The target is a RelE/ParE family toxin of a type II toxin-antitoxin system from Alphaproteobacteria.

Target sequence: MHVRFSDTAEADLQAIYDHIEDDSPQAAQKVVDRLIFAAYQLGDFPFLGRPGKIQQTREWSVSGTSYFIVYAINDDGAHIDVETIIHTSRLFPSDEA

Starting nanobody, numbered sequentially rather than by an antibody scheme: QVQLVESGGGVVQAGGSLRLSCAASGSLDDYDVLAWYRQAPGNVRRLVAAINKYDGMPNYEDSVRGRFTISRDNAENTVSLQMNSLKPEDTAIYYCNVWDGDDGPFDPGGSWGQGTQVTVSS

Predicted structure:
């Protein structure tokens, strides 16, 4: 399946990079690369993720990071949509939509 | 630490079928993902099929979709791979593994069994 990143997921990746970069630019790049790689692997195996807290989503925790990917499988069977990338310590779903 | 033993491999002509089995020393219910991999000579080990415990959805790489079926037998504590319409390119050593928590089958570190050889002749 094709992998598409939402505007929110792209902003999440940038925020993750910026947060880590303050301590180590190399670590920031490794974490972001790992998250992106995991998202593309989900395109090949989209049903590996657990059923998500939001209806019609799935969640995949990325090993070696403190983040999980929230994604949806499109009904046309052509792509997955990465909706957001969340730190495991954050409240999710948030009260603010 | 769970021990895994692959079996069911062999030599078969193209178009044939084989059923691989993976037996575990501990309960497979403790693991989030059960998976089969294969490694052809000179290549890296690649994920072939996986099944999650959450809703039991199977996943397949494109080259085997429609020909291979992964299944879980809780009563026998096994995971199996039914391989139909076998092709010479399916020749490989086949391995099973299990994943606990959020470590995914995409980072296949950890312990591996001896595998089971599948050889498909034309």
């Amino acid at each position: 399946m094709h992998v598409r990143f939402s505007d929110t997921a792209e902003a999440d990746l940038q925020a993750i990079y910026d947060h880590i970069e303050d301590d180590s630019p190399q670590a920031a790049q490794k974490v972001v690369d790992r998250l992106i790689f995991a998202a593309y692997q989900l395109g090949d195996f989209p049903f590996l993720g657990r059923p998500g807290k939001i209806q019609q989503t799935r969640e995949w925790s990325v090993s070696g990071t403190s983040y999980f990917i929230v994604y949806a499988i499109n009904d046309d069977g052509a792509h997955i949509d990465v909706e957001t990338i969340i730190h495991t310590s954050r409240l999710f779903p948030s009260d603010e939509a | 630490q769970v021990q895994l033993v692959e079996s069911g491999g062999g030599v078969v002509q193209a178009g044939g079928s084989l059923r691989l089995s993976c037996a575990a020393s501990g309960s497979l219910d403790d693991y989030d993902v059960l998976a089969w991999y294969r490694q052809a000579p000179g290549n890296v080990r690649r994920l072939v099929a996986a099944i999650n415990k959450y809703d039991g959805m199977p996943n397949y790489e494109d080259s085997v979709r429609g020909r291979f079926t992964i299944s879980r037998d809780n009563a026998e504590n096994t995971v199996s791979l039914q391989m139909n319409s076998l092709k010479p390119e399916d020749t490989a050593i086949y391995y099973c593994n299990v994943w606990d928590g959020d470590d995914g089958p995409f980072d296949p570190g950890g312990s591996w069994g001896q595998g089971t050889q599948v050889t498909v002749s034309s």

All structures and outcomes here are model predictions, and none has been tested by experiment.

## Design 1

Relative to the starting sequence, V33→I and M57→K make the nanobody a better predicted binder. In CDR1, the larger I33 packs against target W60, whereas V33 meets target L48. In CDR2, K57 keeps the methionine's contact with target F47, probably through the hydrocarbon part of its side chain. Neither swap is tested alone, and both enter the parent sequence, the best design so far.

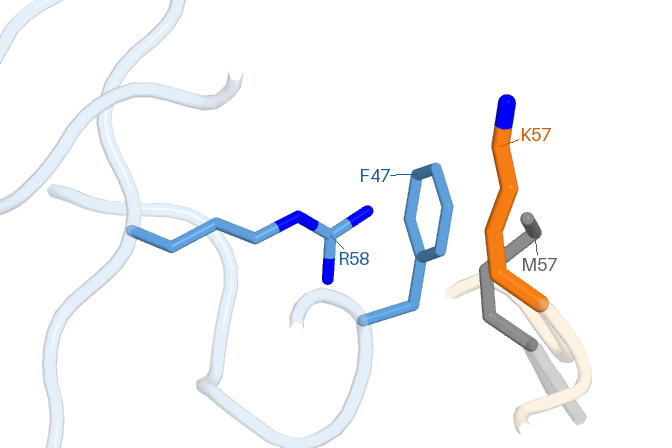
M57→K near target F47 and R58, with the old side chain gray, the new one orange and target residues blue. These views use one predicted model apiece and draw its polar contacts as dashes; the description keeps to bonds found in a majority of the models.

## Design 2

The P58→F, N59→E, D103→N variant shows sharply reduced predicted binding. F58 finds no lasting contact, while E59 preserves the asparagine's packing and backbone hydrogen bond. In CDR3, N103 gives up the aspartate's hydrogen bonds to target S63, and neighboring D102 loses its salt bridge to target R50. A loosened CDR3 may explain the drop. The parent sequence stays.

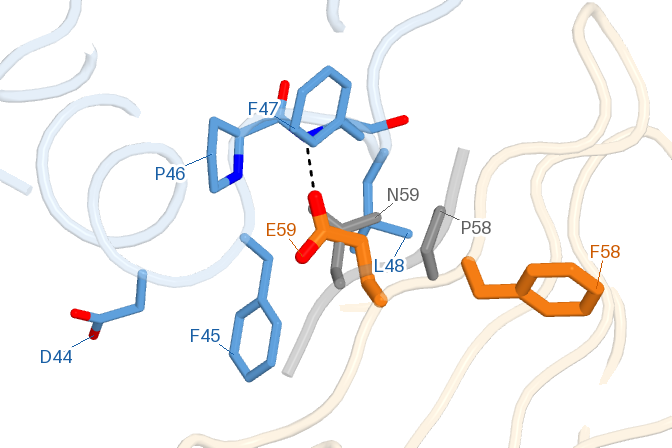
N59→E and P58→F beside target F45, F47 and L48.

## Design 3

Next to the parent sequence, the K53→L, Y54→D, F106→G variant is predicted to bind worse. Position 53 stays off the target, and D54 keeps the tyrosine's contact with target P51 but not R50. G106 removes a ring that lies against target Q41, F45, L48 and W60, plausibly leaving that largely hydrophobic patch uncovered. The swaps are dropped.

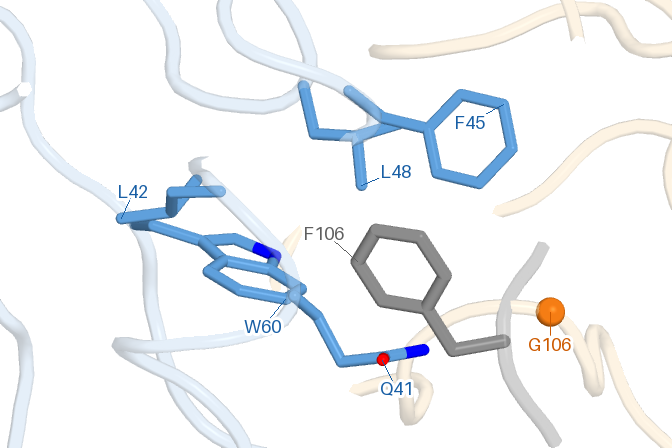
F106→G with target Q41, F45, L48 and W60.

## Design 4

D55→S, D102→N and F106→T make the nanobody a far poorer predicted binder. No reliable pose emerges, so only the old contacts offer clues. The swaps remove the charges that pair D55 with target R58 and D102 with target R50, along with the F106 ring. Any of these losses could matter, and the parent sequence is retained.

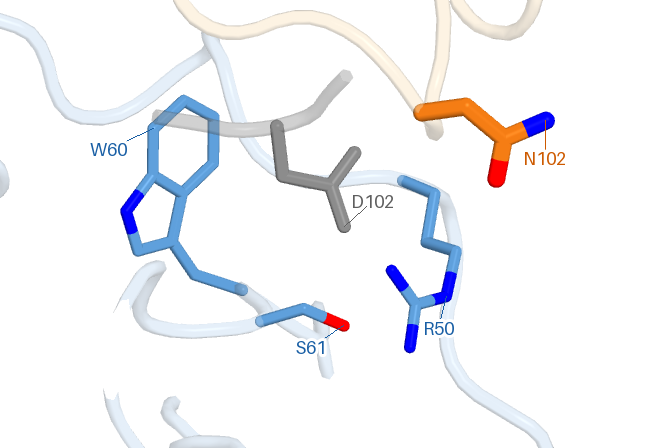
D102→N laid onto the parent's pose, near target R50, W60 and S61.

## Design 5

The K57→Q, N59→M, D102→T variant shows reduced binding in the model. Q57 still rests on target F47. M59 keeps the asparagine's packing, but its side chain cannot supply the hydrogen bond to the F47 backbone. T102 only grazes the target, losing the R50 salt bridge and the S61 hydrogen bonds. These missing polar links are the likely cost, and nothing is carried forward.

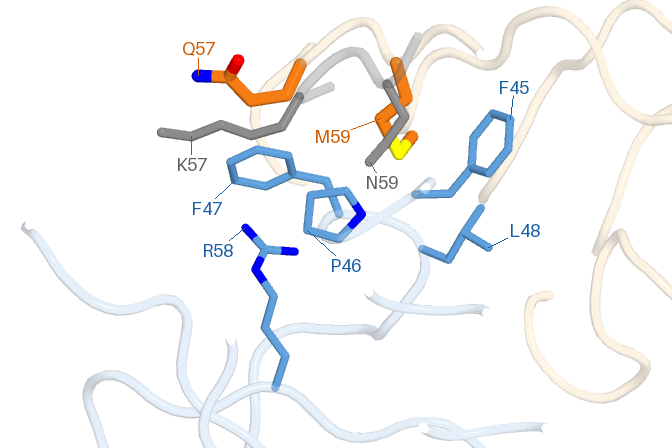
N59→M and K57→Q alongside target F45, F47 and L48.

## Design 6

Compared with the parent sequence, the Y54→Q, W99→F, P105→I variant is predicted to bind better. Q54 touches only target P51, and position 99 remains without steady contact. Where P105 just brushes target W60, I105 packs on both W60 and L48, a natural fit for a branched hydrocarbon. Binder D103 gains a backbone hydrogen bond with target S61, though D102 loses its R50 salt bridge. The new packing may outweigh that loss. This design becomes the parent sequence.

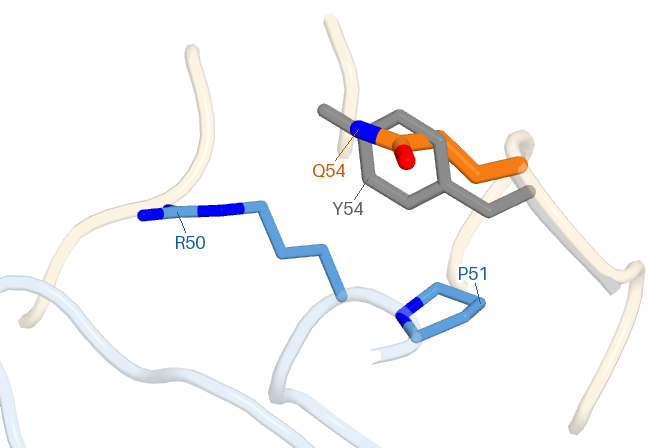
Y54→Q next to target R50 and P51.

## Design 7

A50→V, Q54→T and I105→E yield a much poorer predicted binder, with no trustworthy pose. In the parent sequence, A50 lightly touches target L48 and Q54 rests on target P51. E105 puts a charge where isoleucine meets target L48 and W60, which is probably unfavorable, although the other swaps may contribute. All three are discarded.

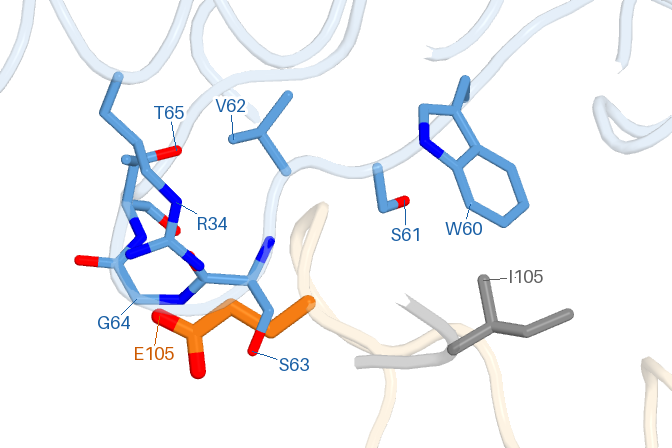
I105→E laid onto the parent's pose, near target W60, S61 and V62.

## Design 8

The A50→M, N52→W variant shows greatly reduced predicted binding. N52's hydrogen bonds to the backbone of target L48 and G49 disappear, and the nanobody docks differently, with M50 on target F37 and Y40 and W52 on target Q41. The original fit may have no room for such large side chains. The parent sequence is unchanged.

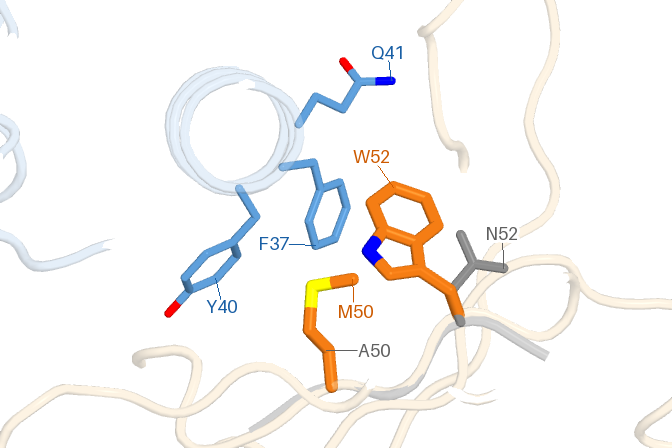
N52→W and A50→M near target F37, Y40 and Q41, with the old binder laid onto the new pose.

## Design 9

Against the parent sequence, the D32→N, K53→L, G56→D variant binds better in the model. N32 comes into light contact with target R50, while positions 53 and 56 have no steady contact before or after. Binder N52 adds a hydrogen bond to the target F47 backbone. The direct contacts explain little, so the benefit may come through loop shape. All three swaps join the parent sequence.

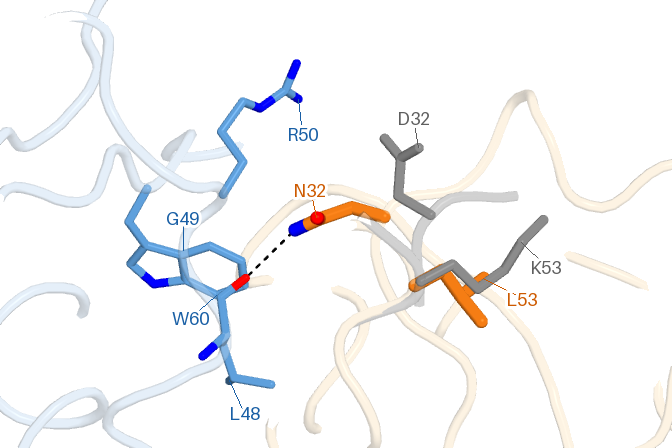
D32→N and K53→L with target L48, G49 and R50.

## Design 10

I33→V and F106→V make the nanobody a better predicted binder. V33 restores the starting residue and packs on target L48, as I33 does in the parent sequence. F106 by now lies against target F37, away from its earlier patch, and V106 has no steady contact. The contacts do not explain the gain, but the ring is evidently dispensable in this background. Both swaps are kept.

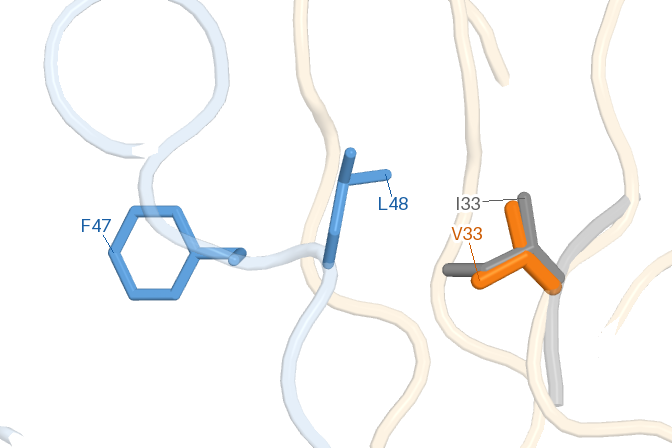
I33→V beside target F47 and L48.

## Design 11

The P58→N, I105→K variant shows far weaker predicted binding and no dependable pose. In the parent sequence, P58 only skims target F47, while I105 now covers target Q41, F45 and L48, much of the patch F106 once held. A charged lysine probably suits it poorly, and losing the proline could also loosen CDR2. Neither swap is kept.

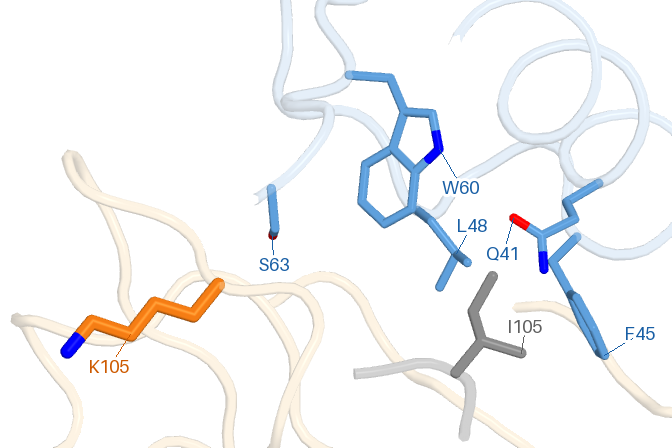
I105→K laid onto the parent's pose, among target Q41, F45, L48 and W60.

## Design 12

Next to the parent sequence, the P58→R, F99→L, I105→A variant is predicted to bind much worse. R58 and L99 of the binder make the same faint contacts as their predecessors. A105 seems too short to replace the isoleucine's packing on target Q41, F45 and L48, and binder D102 loses the salt bridge it now forms with target R34. The parent sequence stands.

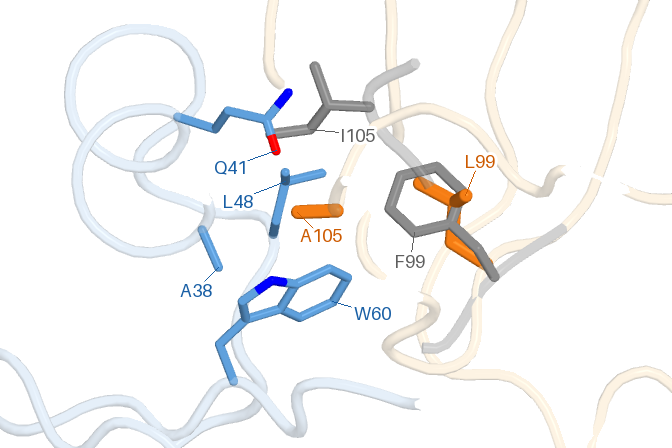
I105→A and F99→L near target Q41, L48 and W60, with the old binder laid onto the new pose.

## Design 13

K57→Y, F99→W and D102→S give a far poorer predicted binder. Y57 still packs on target F47, and W99 loses only glancing contacts. D102 pairs with target R34, packs on A38, W60 and V62, and hydrogen-bonds to S61 and S63. The small, neutral serine manages only packing on S61 and a hydrogen bond to S63, making it the likeliest cause. The swaps are set aside.

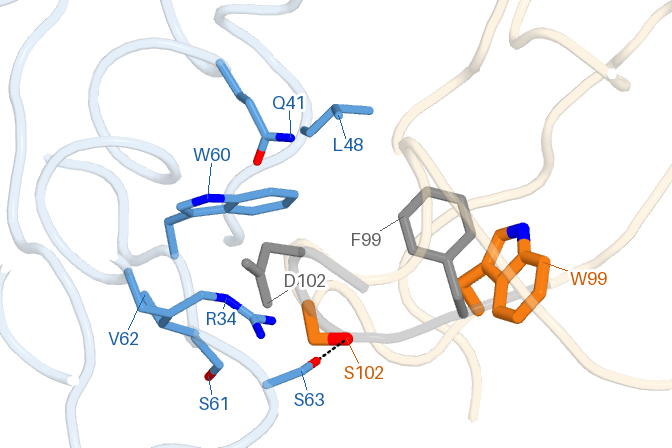
D102→S and F99→W with target R34, W60, S61 and S63.

## Design 14

The N32→D, I105→Y variant shows strongly reduced predicted binding. D32 loses the hydrogen bond N32 now makes to the target L48 backbone, fitting the loss of an amide donor. Y105 keeps the isoleucine's packing partners and adds a hydrogen bond to target Q41, yet binder D102 parts from target R34 and A38. The bulkier ring may displace CDR3. The parent sequence remains.

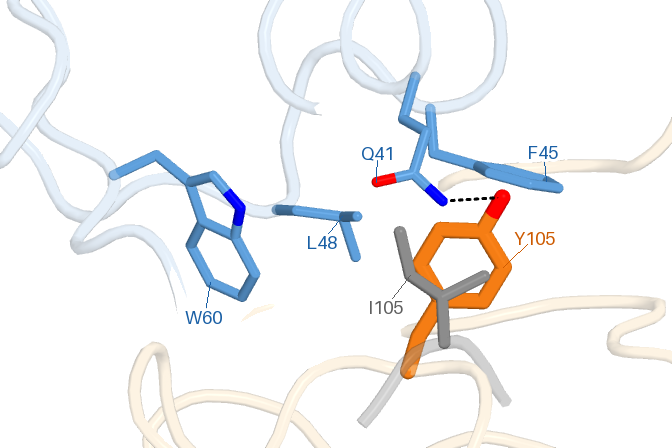
I105→Y against target Q41, F45, L48 and W60.

## Design 15

Set against the parent sequence, the D55→N, D100→E, D102→Y variant is predicted to bind far worse, without a credible pose. D100 is only marginally in contact with target W60. The other two swaps remove the acidic partners of target R58 and R34. As in design 4, neutralizing both 55 and 102 accompanies the loss of a reliable fit. No swap is retained.

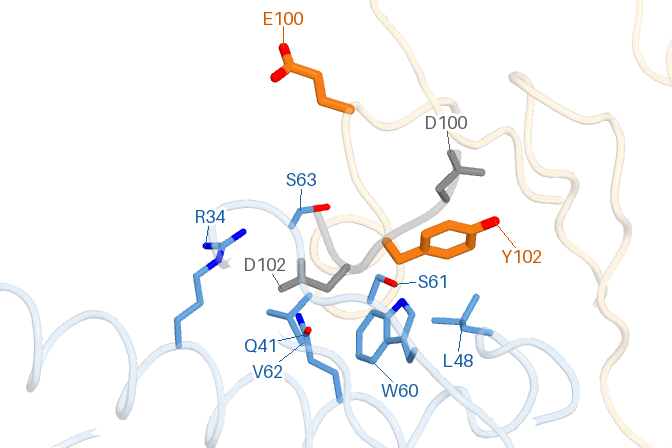
D102→Y and D100→E near target R34, W60, S61 and S63.

## Design 16

N52→H and D103→K make the nanobody a much poorer predicted binder. N52 hydrogen-bonds to the backbone of target F47, L48 and G49, whereas H52 keeps only the G49 bond and leans on R50. K103 loses the aspartate's hydrogen bond to target S63, and binder D102 switches from target R34 to R50. Both polar networks appear disturbed, and the swaps are dropped.

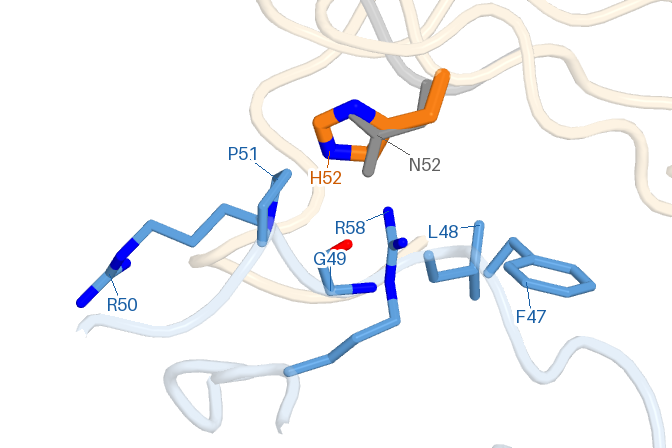
N52→H along target F47, L48, G49 and R50.

## The best design

Design 10 is the best overall, with a confidently modelled interface and far better predicted binding than the start. It carries D32→N, K53→L, Y54→Q, G56→D, M57→K, W99→F, P105→I and F106→V.

Final sequence: QVQLVESGGGVVQAGGSLRLSCAASGSLDDYNVLAWYRQAPGNVRRLVAAINLQDDKPNYEDSVRGRFTISRDNAENTVSLQMNSLKPEDTAIYYCNVFDGDDGIVDPGGSWGQGTQVTVSS

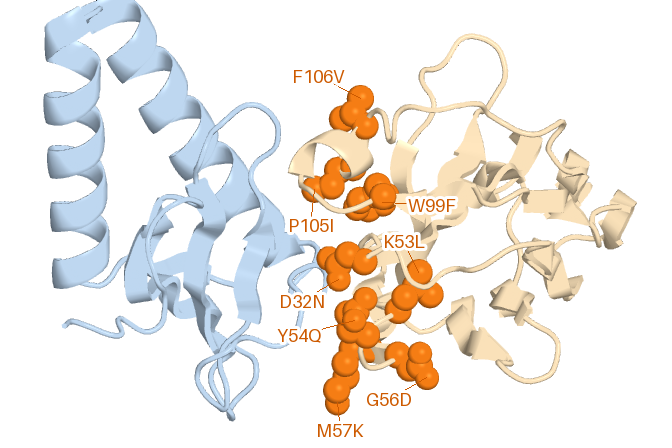
The final complex, with the target pale blue, the binder pale orange and side chains that differ from the start as orange spheres.

## What the target wants

The predictions favor a binder that covers the target's hydrophobic F45, F47 and L48 while hydrogen-bonding to that loop's backbone. Binder asparagines 32, 52 and 59 supply the hydrogen bonds, and V33, K57 and a medium-sized hydrophobic residue at 105, preferably isoleucine, add packing. Around this patch, the models favor aspartates: D55 for target R58, D102 for target R34 and the S61–S63 stretch, and D103 for target S63.

Since swaps always come in groups, each preference is an inference. The predictions argue against removing those aspartates, enlarging binder positions 50 and 52, replacing P58, or putting a charged, tiny or bulky aromatic residue at 105.